Q: Which surface of the target does the binder cover? The target is a PqqD family protein from the Terrabacteria group, and the binder is a nanobody.

Target: MVSMRVSLPADVLVRRLKTESVLLSLRSEQYFGLDAVGTRMWEVLTTSESVEAACTLLLGEYDVEAAVLRQDALNLIAELVRHGLLETSDE

Starting binder: QVQLVESGGGLVQAGGSLRLSCAASGSNFSLYVAGWYRQAPGKQRELVAAINPYGNINYADSVKGRFTLSRDNAKNTVYLQMNSLKPEDTAVYYCNVHRGIYYWGQGTQVTVSS

Folding the sequences together gives this model.
Amino acid sequence: MVSMRVSLPADVLVRRLKTESVLLSLRSEQYFGLDAVGTRMWEVLTTSESVEAACTLLLGEYDVEAAVLRQDALNLIAELVRHGLLETSDE
Amino acid sequence: QVQLVESGGGLVQAGGSLRLSCAASGSNFSLYVAGWYRQAPGKQRELVAAINPYGNINYADSVKGRFTLSRDNAKNTVYLQMNSLKPEDTAVYYCNVHRGIYYWGQGTQVTVSS
Repeated sequence: MVSMRVSLPADVLVRRLKTESVLLSLRSEQYFGLDAVGTRMWEVLTTSESVEAACTLLLGEYDVEAAVLRQDALNLIAELVRHGLLETSDE
Repeated sequence: QVQLVESGGGLVQAGGSLRLSCAASGSNFSLYVAGWYRQAPGKQRELVAAINPYGNINYADSVKGRFTLSRDNAKNTVYLQMNSLKPEDTAVYYCNVHRGIYYWGQGTQVTVSS
């Protein structure tokens, strides 16, 4: 986890709707919605140097146990990767 | 990933009642925001009612006092009790749950005749 980085694939479009998001996979032509928490986690994950760095930042934004936040982040990553909406890499 | 199965829709006369059920599978349901949206022909999908993991419930103004949302975490099921139904309540009702990602049911038709 701590050394893992995520990135947005080139074939995914993101439309922000206030605090929520819609992600479109150009490959599958399917839409996927993120709620406000999911949108913020996605933003921080895709702009941080690592998943660990992203979780550290998110812990400052949300009143939640660190283990819960990390599991939520990993679950989000796993679901978005499964749908082709994120890519992962190791450093 | 979460799969949702709705039931309880149908045809009812104005003033009548229906109870919608939505059973969720795949994840610990108590951690999700769960509820119902509806979409009438030619209209945008709108929130009807939602319950968060802390038990706080939000209702659309148009249904307050007539609809009651409840959740049974042991059965991973959310219920919408709809009383004093009006023709304006006619719509496809969609079960929705989310925790980061939105998951939707296929919808159940509710038709309220005058």

A: A patch of strand, loop and helix, where acidic E20, D35, D72 and E79 lie among hydrophobic residues such as L34 and L76. The binder meets it mainly through CDR3, positions 98 to 102, numbered sequentially along the chain. All structures and outcomes here are computed, not measured. Each step mutates the template, meaning the best binder so far.

Q: How does G to I at position 100 rate for binding?

A: Harmful, by prediction. The glycine's backbone hydrogen-bonds to target D35. With isoleucine there is no reliable pose, so this loop may not readily accommodate the bulk.

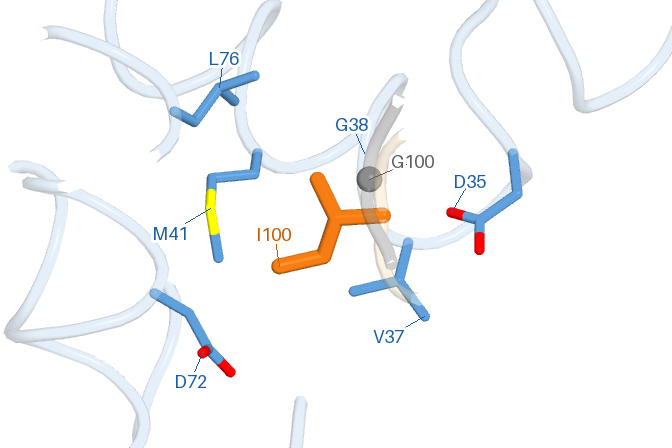
G to I at position 100 near target D35, M41 and L76, with old side chains gray, new ones orange and target residues blue. In every panel, a dashed line is a polar contact in that particular model; the text goes by what most predictions agree on, which may be fewer bonds.

Q: If we make R to F at position 99, do we lose affinity?

A: Yes, predicted affinity falls. Phenylalanine cannot replace arginine's salt bridge to target D72, and the pose becomes uncertain.

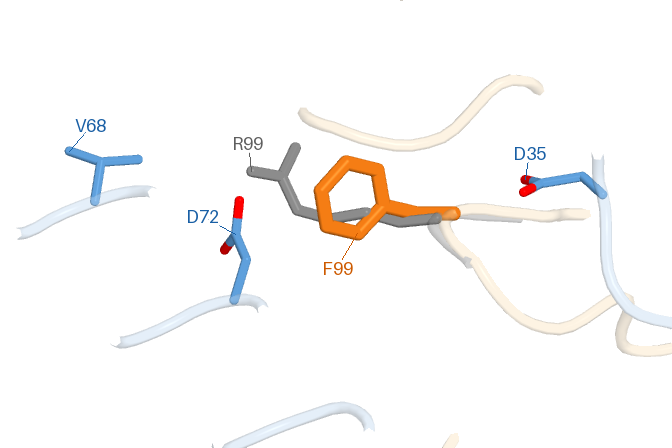
R to F at position 99, near target V68 and D72.

Q: True or false: R to W at position 99, G to D at 100 and Y to R at 103 weaken binding.

A: True, as modelled, with no dependable pose. The bridge to target D72 goes, and an aspartate beside target D35 may be repelled. Binder Y103 only grazed target E79.

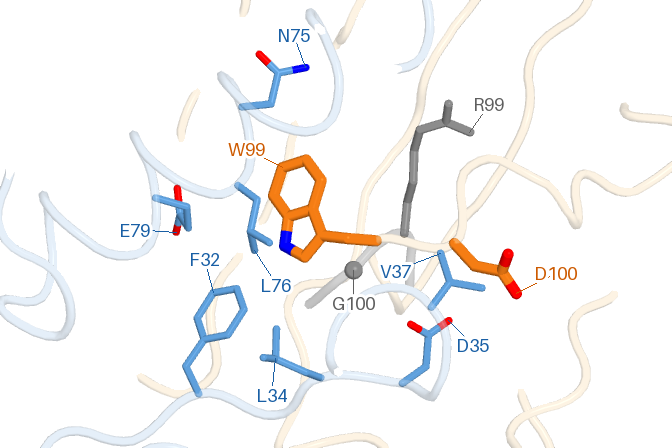
R to W at 99 and G to D at 100, near target D35 and L76.

Q: After R to F at position 99, I to T at 101 and Y to L at 102, does binding go down?

A: Yes, it is expected to, and the pose is unresolved. Besides the salt bridge, this removes tyrosine's hydrogen bond to target E20 and shrinks the side chain against target L76 and E79.

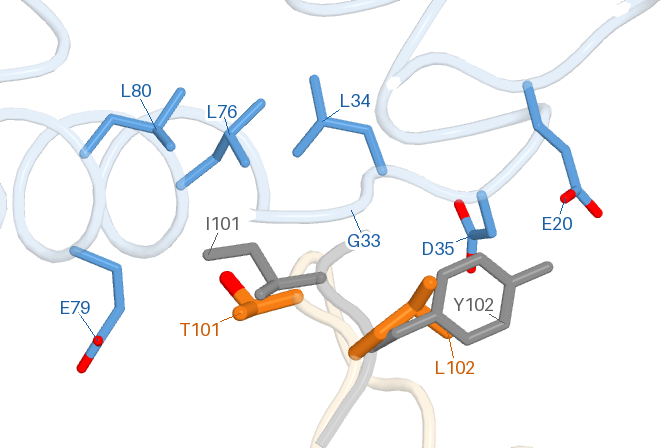
Y to L at 102 and I to T at 101, overlaid on the template's pose near target E20 and L76.

Q: How would you rate L to R at position 31?

A: Beneficial, the prediction says, and it enters the template. In CDR1, leucine made no lasting contact, while arginine just reaches target D72. Its positive charge plausibly suits this acidic surface.

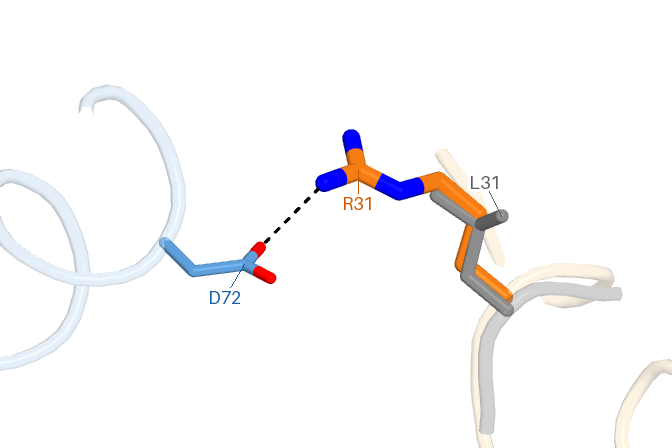
L to R at position 31, near target D72.

Q: Do R to Y at position 31, I to T at 101 and Y to M at 102 cost affinity?

A: Yes, the predicted loss is large, with no clear pose. The charge near target D72 and the hydrogen bond to E20 go, and threonine offers less to target L34, L76 and L80 than isoleucine did.

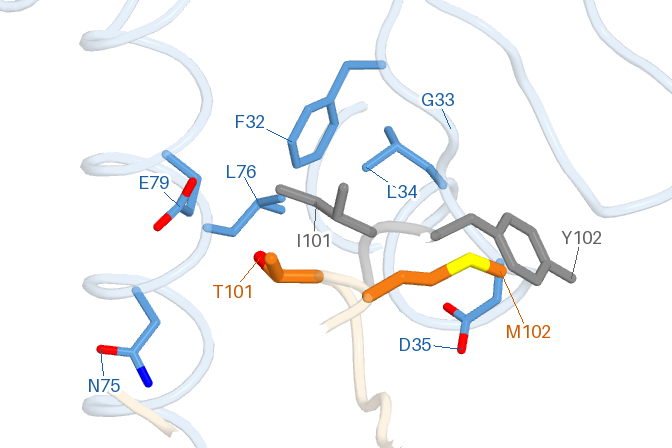
Y to M at 102 and I to T at 101, near target L34 and L76.

Q: True or false: G to K at position 100, I to L at 101 and Y to K at 102 make a weaker binder.

A: True, much weaker in the model, which cannot place it confidently. Lysines replace two residues whose backbones bond to target D35 and G33. Positive charge apparently does not suit every spot on an acidic target.

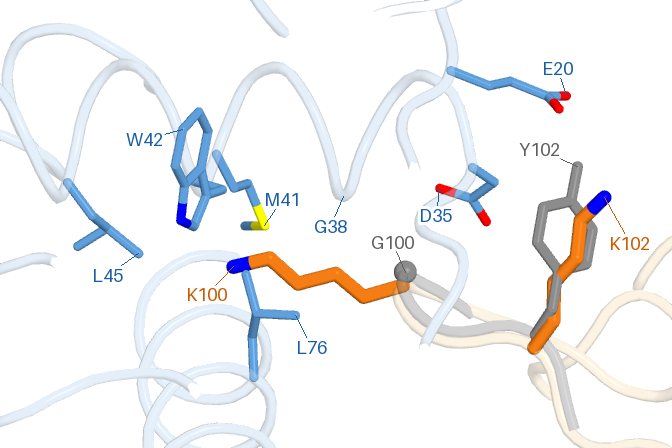
Y to K at 102 and G to K at 100, overlaid on the template's pose near target E20 and M41.

Q: With R to F at position 99, G to I at 100 and Y to I at 102, does binding drop?

A: No, predicted binding rises sharply, and this becomes the template. Binder F99 rests against target D72 in place of the salt bridge. Binder I100 keeps glycine's hydrogen bonds and adds packing against target V37, G38, M41, D72 and L76. Binder I102 gives up the hydrogen bond to target E20 but keeps the packing and the backbone bond to G33.

The new hydrophobic contact is a plausible cause, though no single mutation can be credited. The first two each fared worse alone, before binder R31 was present, so context seems to matter.

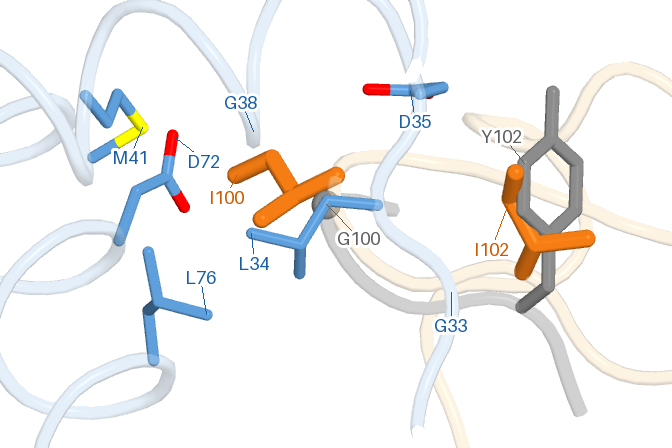
G to I at 100 and Y to I at 102, near target L34, M41 and L76.

Q: What is the verdict on I to S at position 102?

A: Very harmful, by prediction, leaving no trustworthy pose. Isoleucine lay against target E20, G33, L34 and D35, and serine is probably too small and polar to cover them.

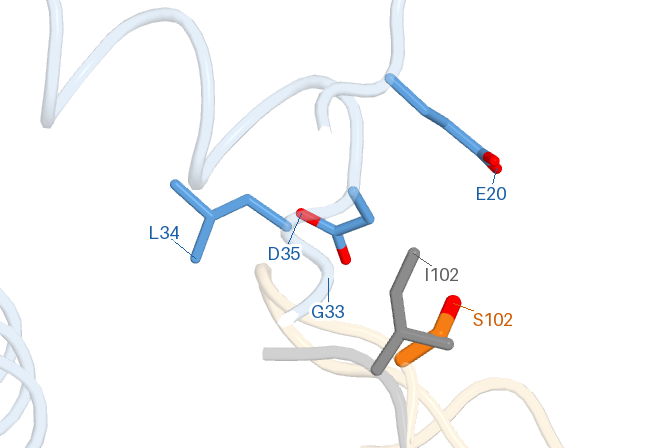
I to S at position 102, overlaid on the template's pose near target E20 and L34.

Q: If we make Y to I at position 103, does affinity suffer?

A: Yes, computed affinity falls. Tyrosine brushed target E79, while isoleucine makes no stable contact. So light a touch may not be the whole explanation.

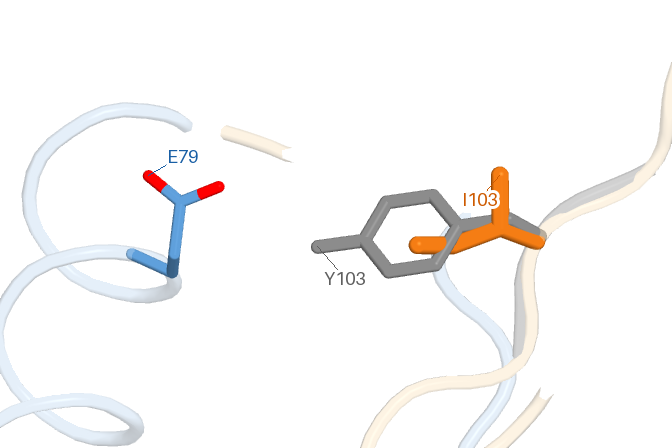
Y to I at position 103, near target E79.

Q: True or false: F to E at position 99, I to S at 101 and Y to R at 103 weaken binding.

A: True, greatly so in the prediction, with the pose in doubt. Glutamate may repel target D72, and serine is unlikely to match isoleucine's packing against target F32, L76 and E79.

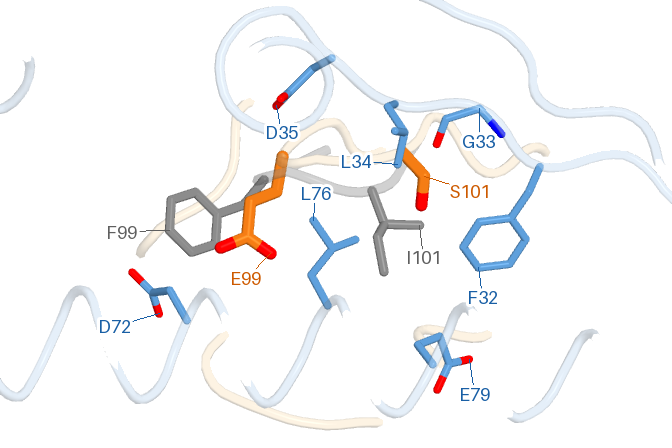
I to S at 101 and F to E at 99, overlaid on the template's pose near target D72 and L76.

Q: After N to G at position 28, Y to K at 32 and Y to G at 54, is binding lower?

A: No, it is predicted to go up, and all three join the template. These CDR1 and CDR2 positions make no consistent contact before or after, so contacts do not explain the gain.

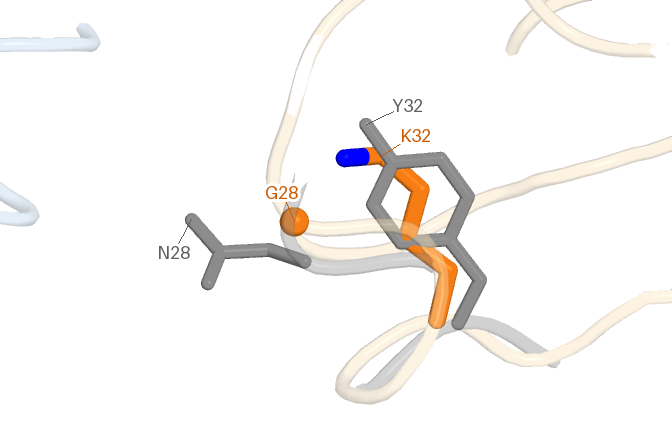
N to G at 28 and Y to K at 32, with no target residue close enough to draw.

Q: How does I to F at position 102 rate?

A: Harmful, as computed. Phenylalanine touches the same target residues and keeps the backbone bond to G33, so the contacts leave the loss unexplained.

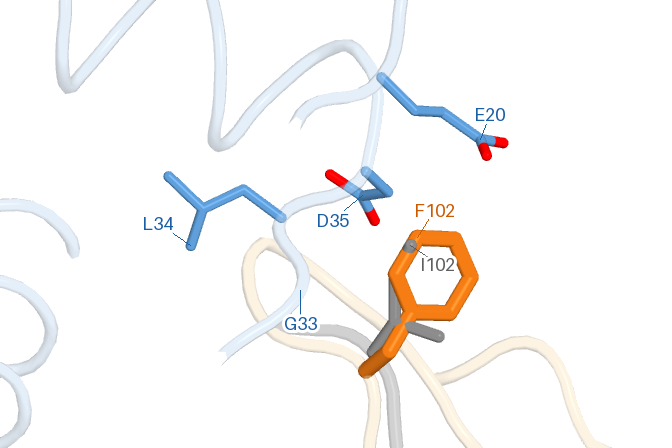
I to F at position 102, near target G33 and L34.

Q: Do we lose affinity with H to F at position 98, F to Y at 99 and I to R at 101?

A: Yes, heavily in the model, and no pose is convincing. Histidine's hydrogen bond to target D35 goes, a hydroxyl joins the ring by D72, and arginine may fit poorly against target F32 and L76.

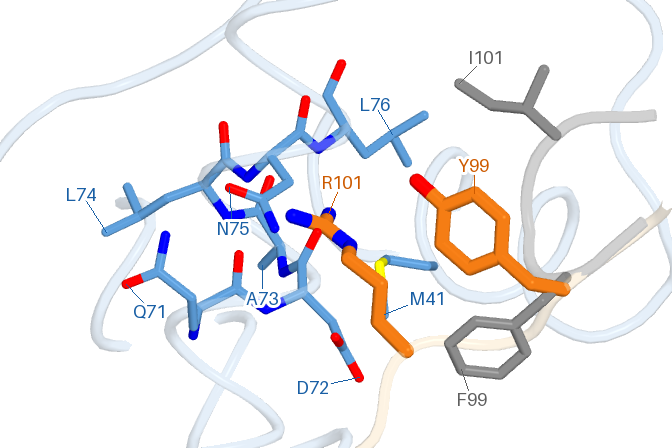
I to R at 101 and F to Y at 99, overlaid on the template's pose near target D72 and L76.

Q: True or false: R to Q at position 31, I to L at 100 and I to S at 102 give a weaker binder.

A: True, far weaker by prediction, without a settled pose. Binder R31 now forms a salt bridge with target D72, which glutamine cannot. Serine at 102 was already damaging alone, so leucine's effect is unknown.

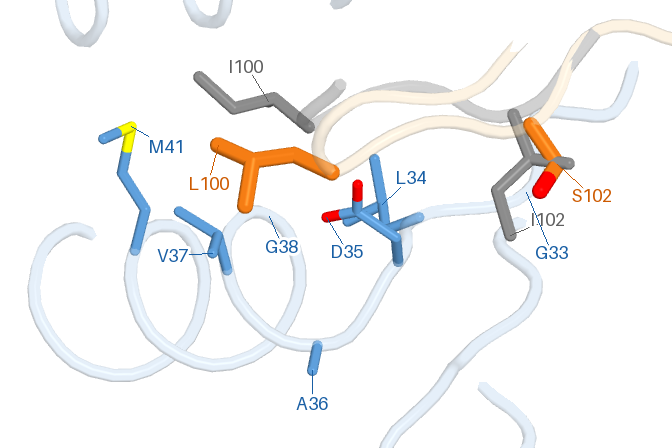
I to L at 100 and I to S at 102, overlaid on the template's pose near target L34 and M41.

Q: Does binding decline after R to L at position 31, I to R at 102 and Y to S at 103?

A: Yes, a steep decline is expected, and the pose is uncertain. The bridge to target D72 goes, a charge replaces isoleucine beside L34, and the ring near E79 is removed. Any of these could contribute.

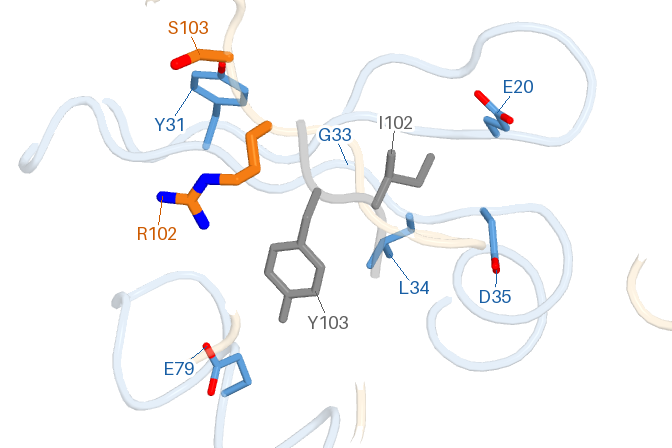
I to R at 102 and Y to S at 103, overlaid on the template's pose near target L34 and E79.

Q: How do R to Y at position 31, I to P at 100 and I to V at 101 rate?

A: Very harmful, as modelled, with no firm pose. The salt bridge goes again, proline has no backbone NH to offer target D35, and valine has less reach toward L76.

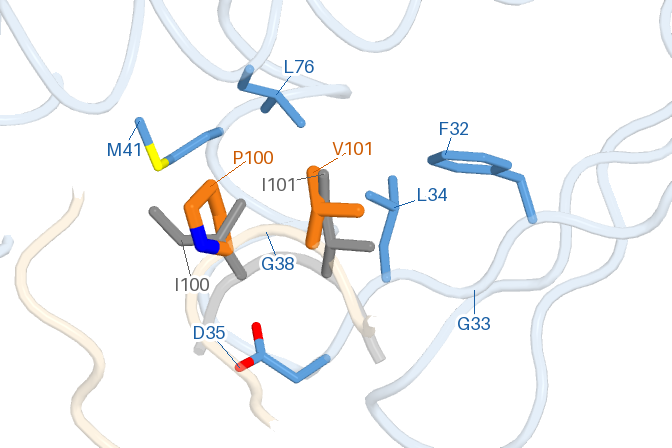
I to P at 100 and I to V at 101, near target D35 and L76.

Q: If we make H to N at position 98, is affinity lost?

A: Yes, predicted affinity falls a long way. Histidine packed against target D35 and hydrogen-bonded to it, while asparagine hardly reaches it. Binder I102 also loses its packing on target E20, suggesting that histidine helps position the loop.

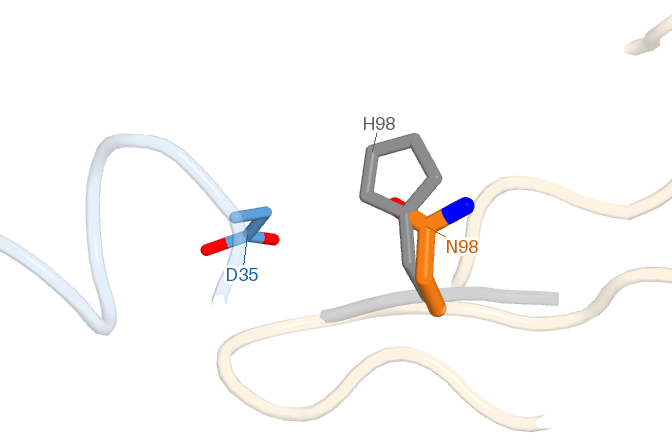
H to N at position 98, near target D35.

Q: Which design is best overall?

A: The template from step 12, predicted to bind far better than the start, with a confidently modelled interface.

Final binder: QVQLVESGGGLVQAGGSLRLSCAASGSGFSRKVAGWYRQAPGKQRELVAAINPGGNINYADSVKGRFTLSRDNAKNTVYLQMNSLKPEDTAVYYCNVHFIIIYWGQGTQVTVSS

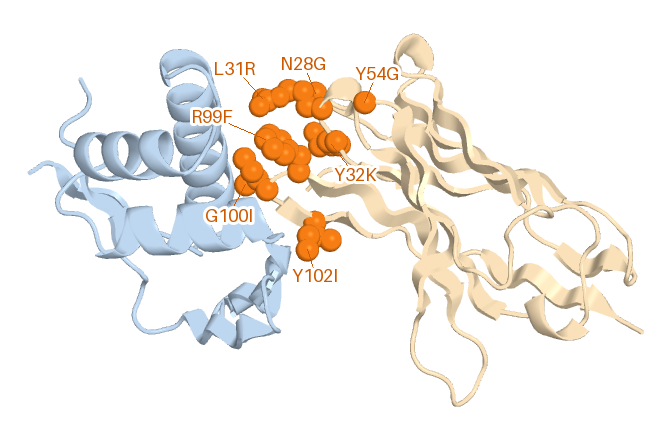
The final complex, with the target pale blue, the binder pale orange and side chains that differ from the start as orange spheres.

Q: What does this target want from a binder?

A: The predictions favor a hydrophobic CDR3 whose backbone bonds to target D35 and G33. They favor histidine at binder position 98 for target D35, and arginine at 31 for D72. Phenylalanine at 99 and isoleucines at 100 and 102 do well as a set, with I100 against target V37, M41 and L76, and I102 along G33 and L34. Isoleucine at 101 covers target F32, L76 and E79, and tyrosine is preferred to isoleucine at 103.

They disfavor asparagine at 98 and serine or phenylalanine at 102. Replacing binder I101 or introducing charges at 99 to 102 also fares poorly, though that evidence comes only from combined mutations.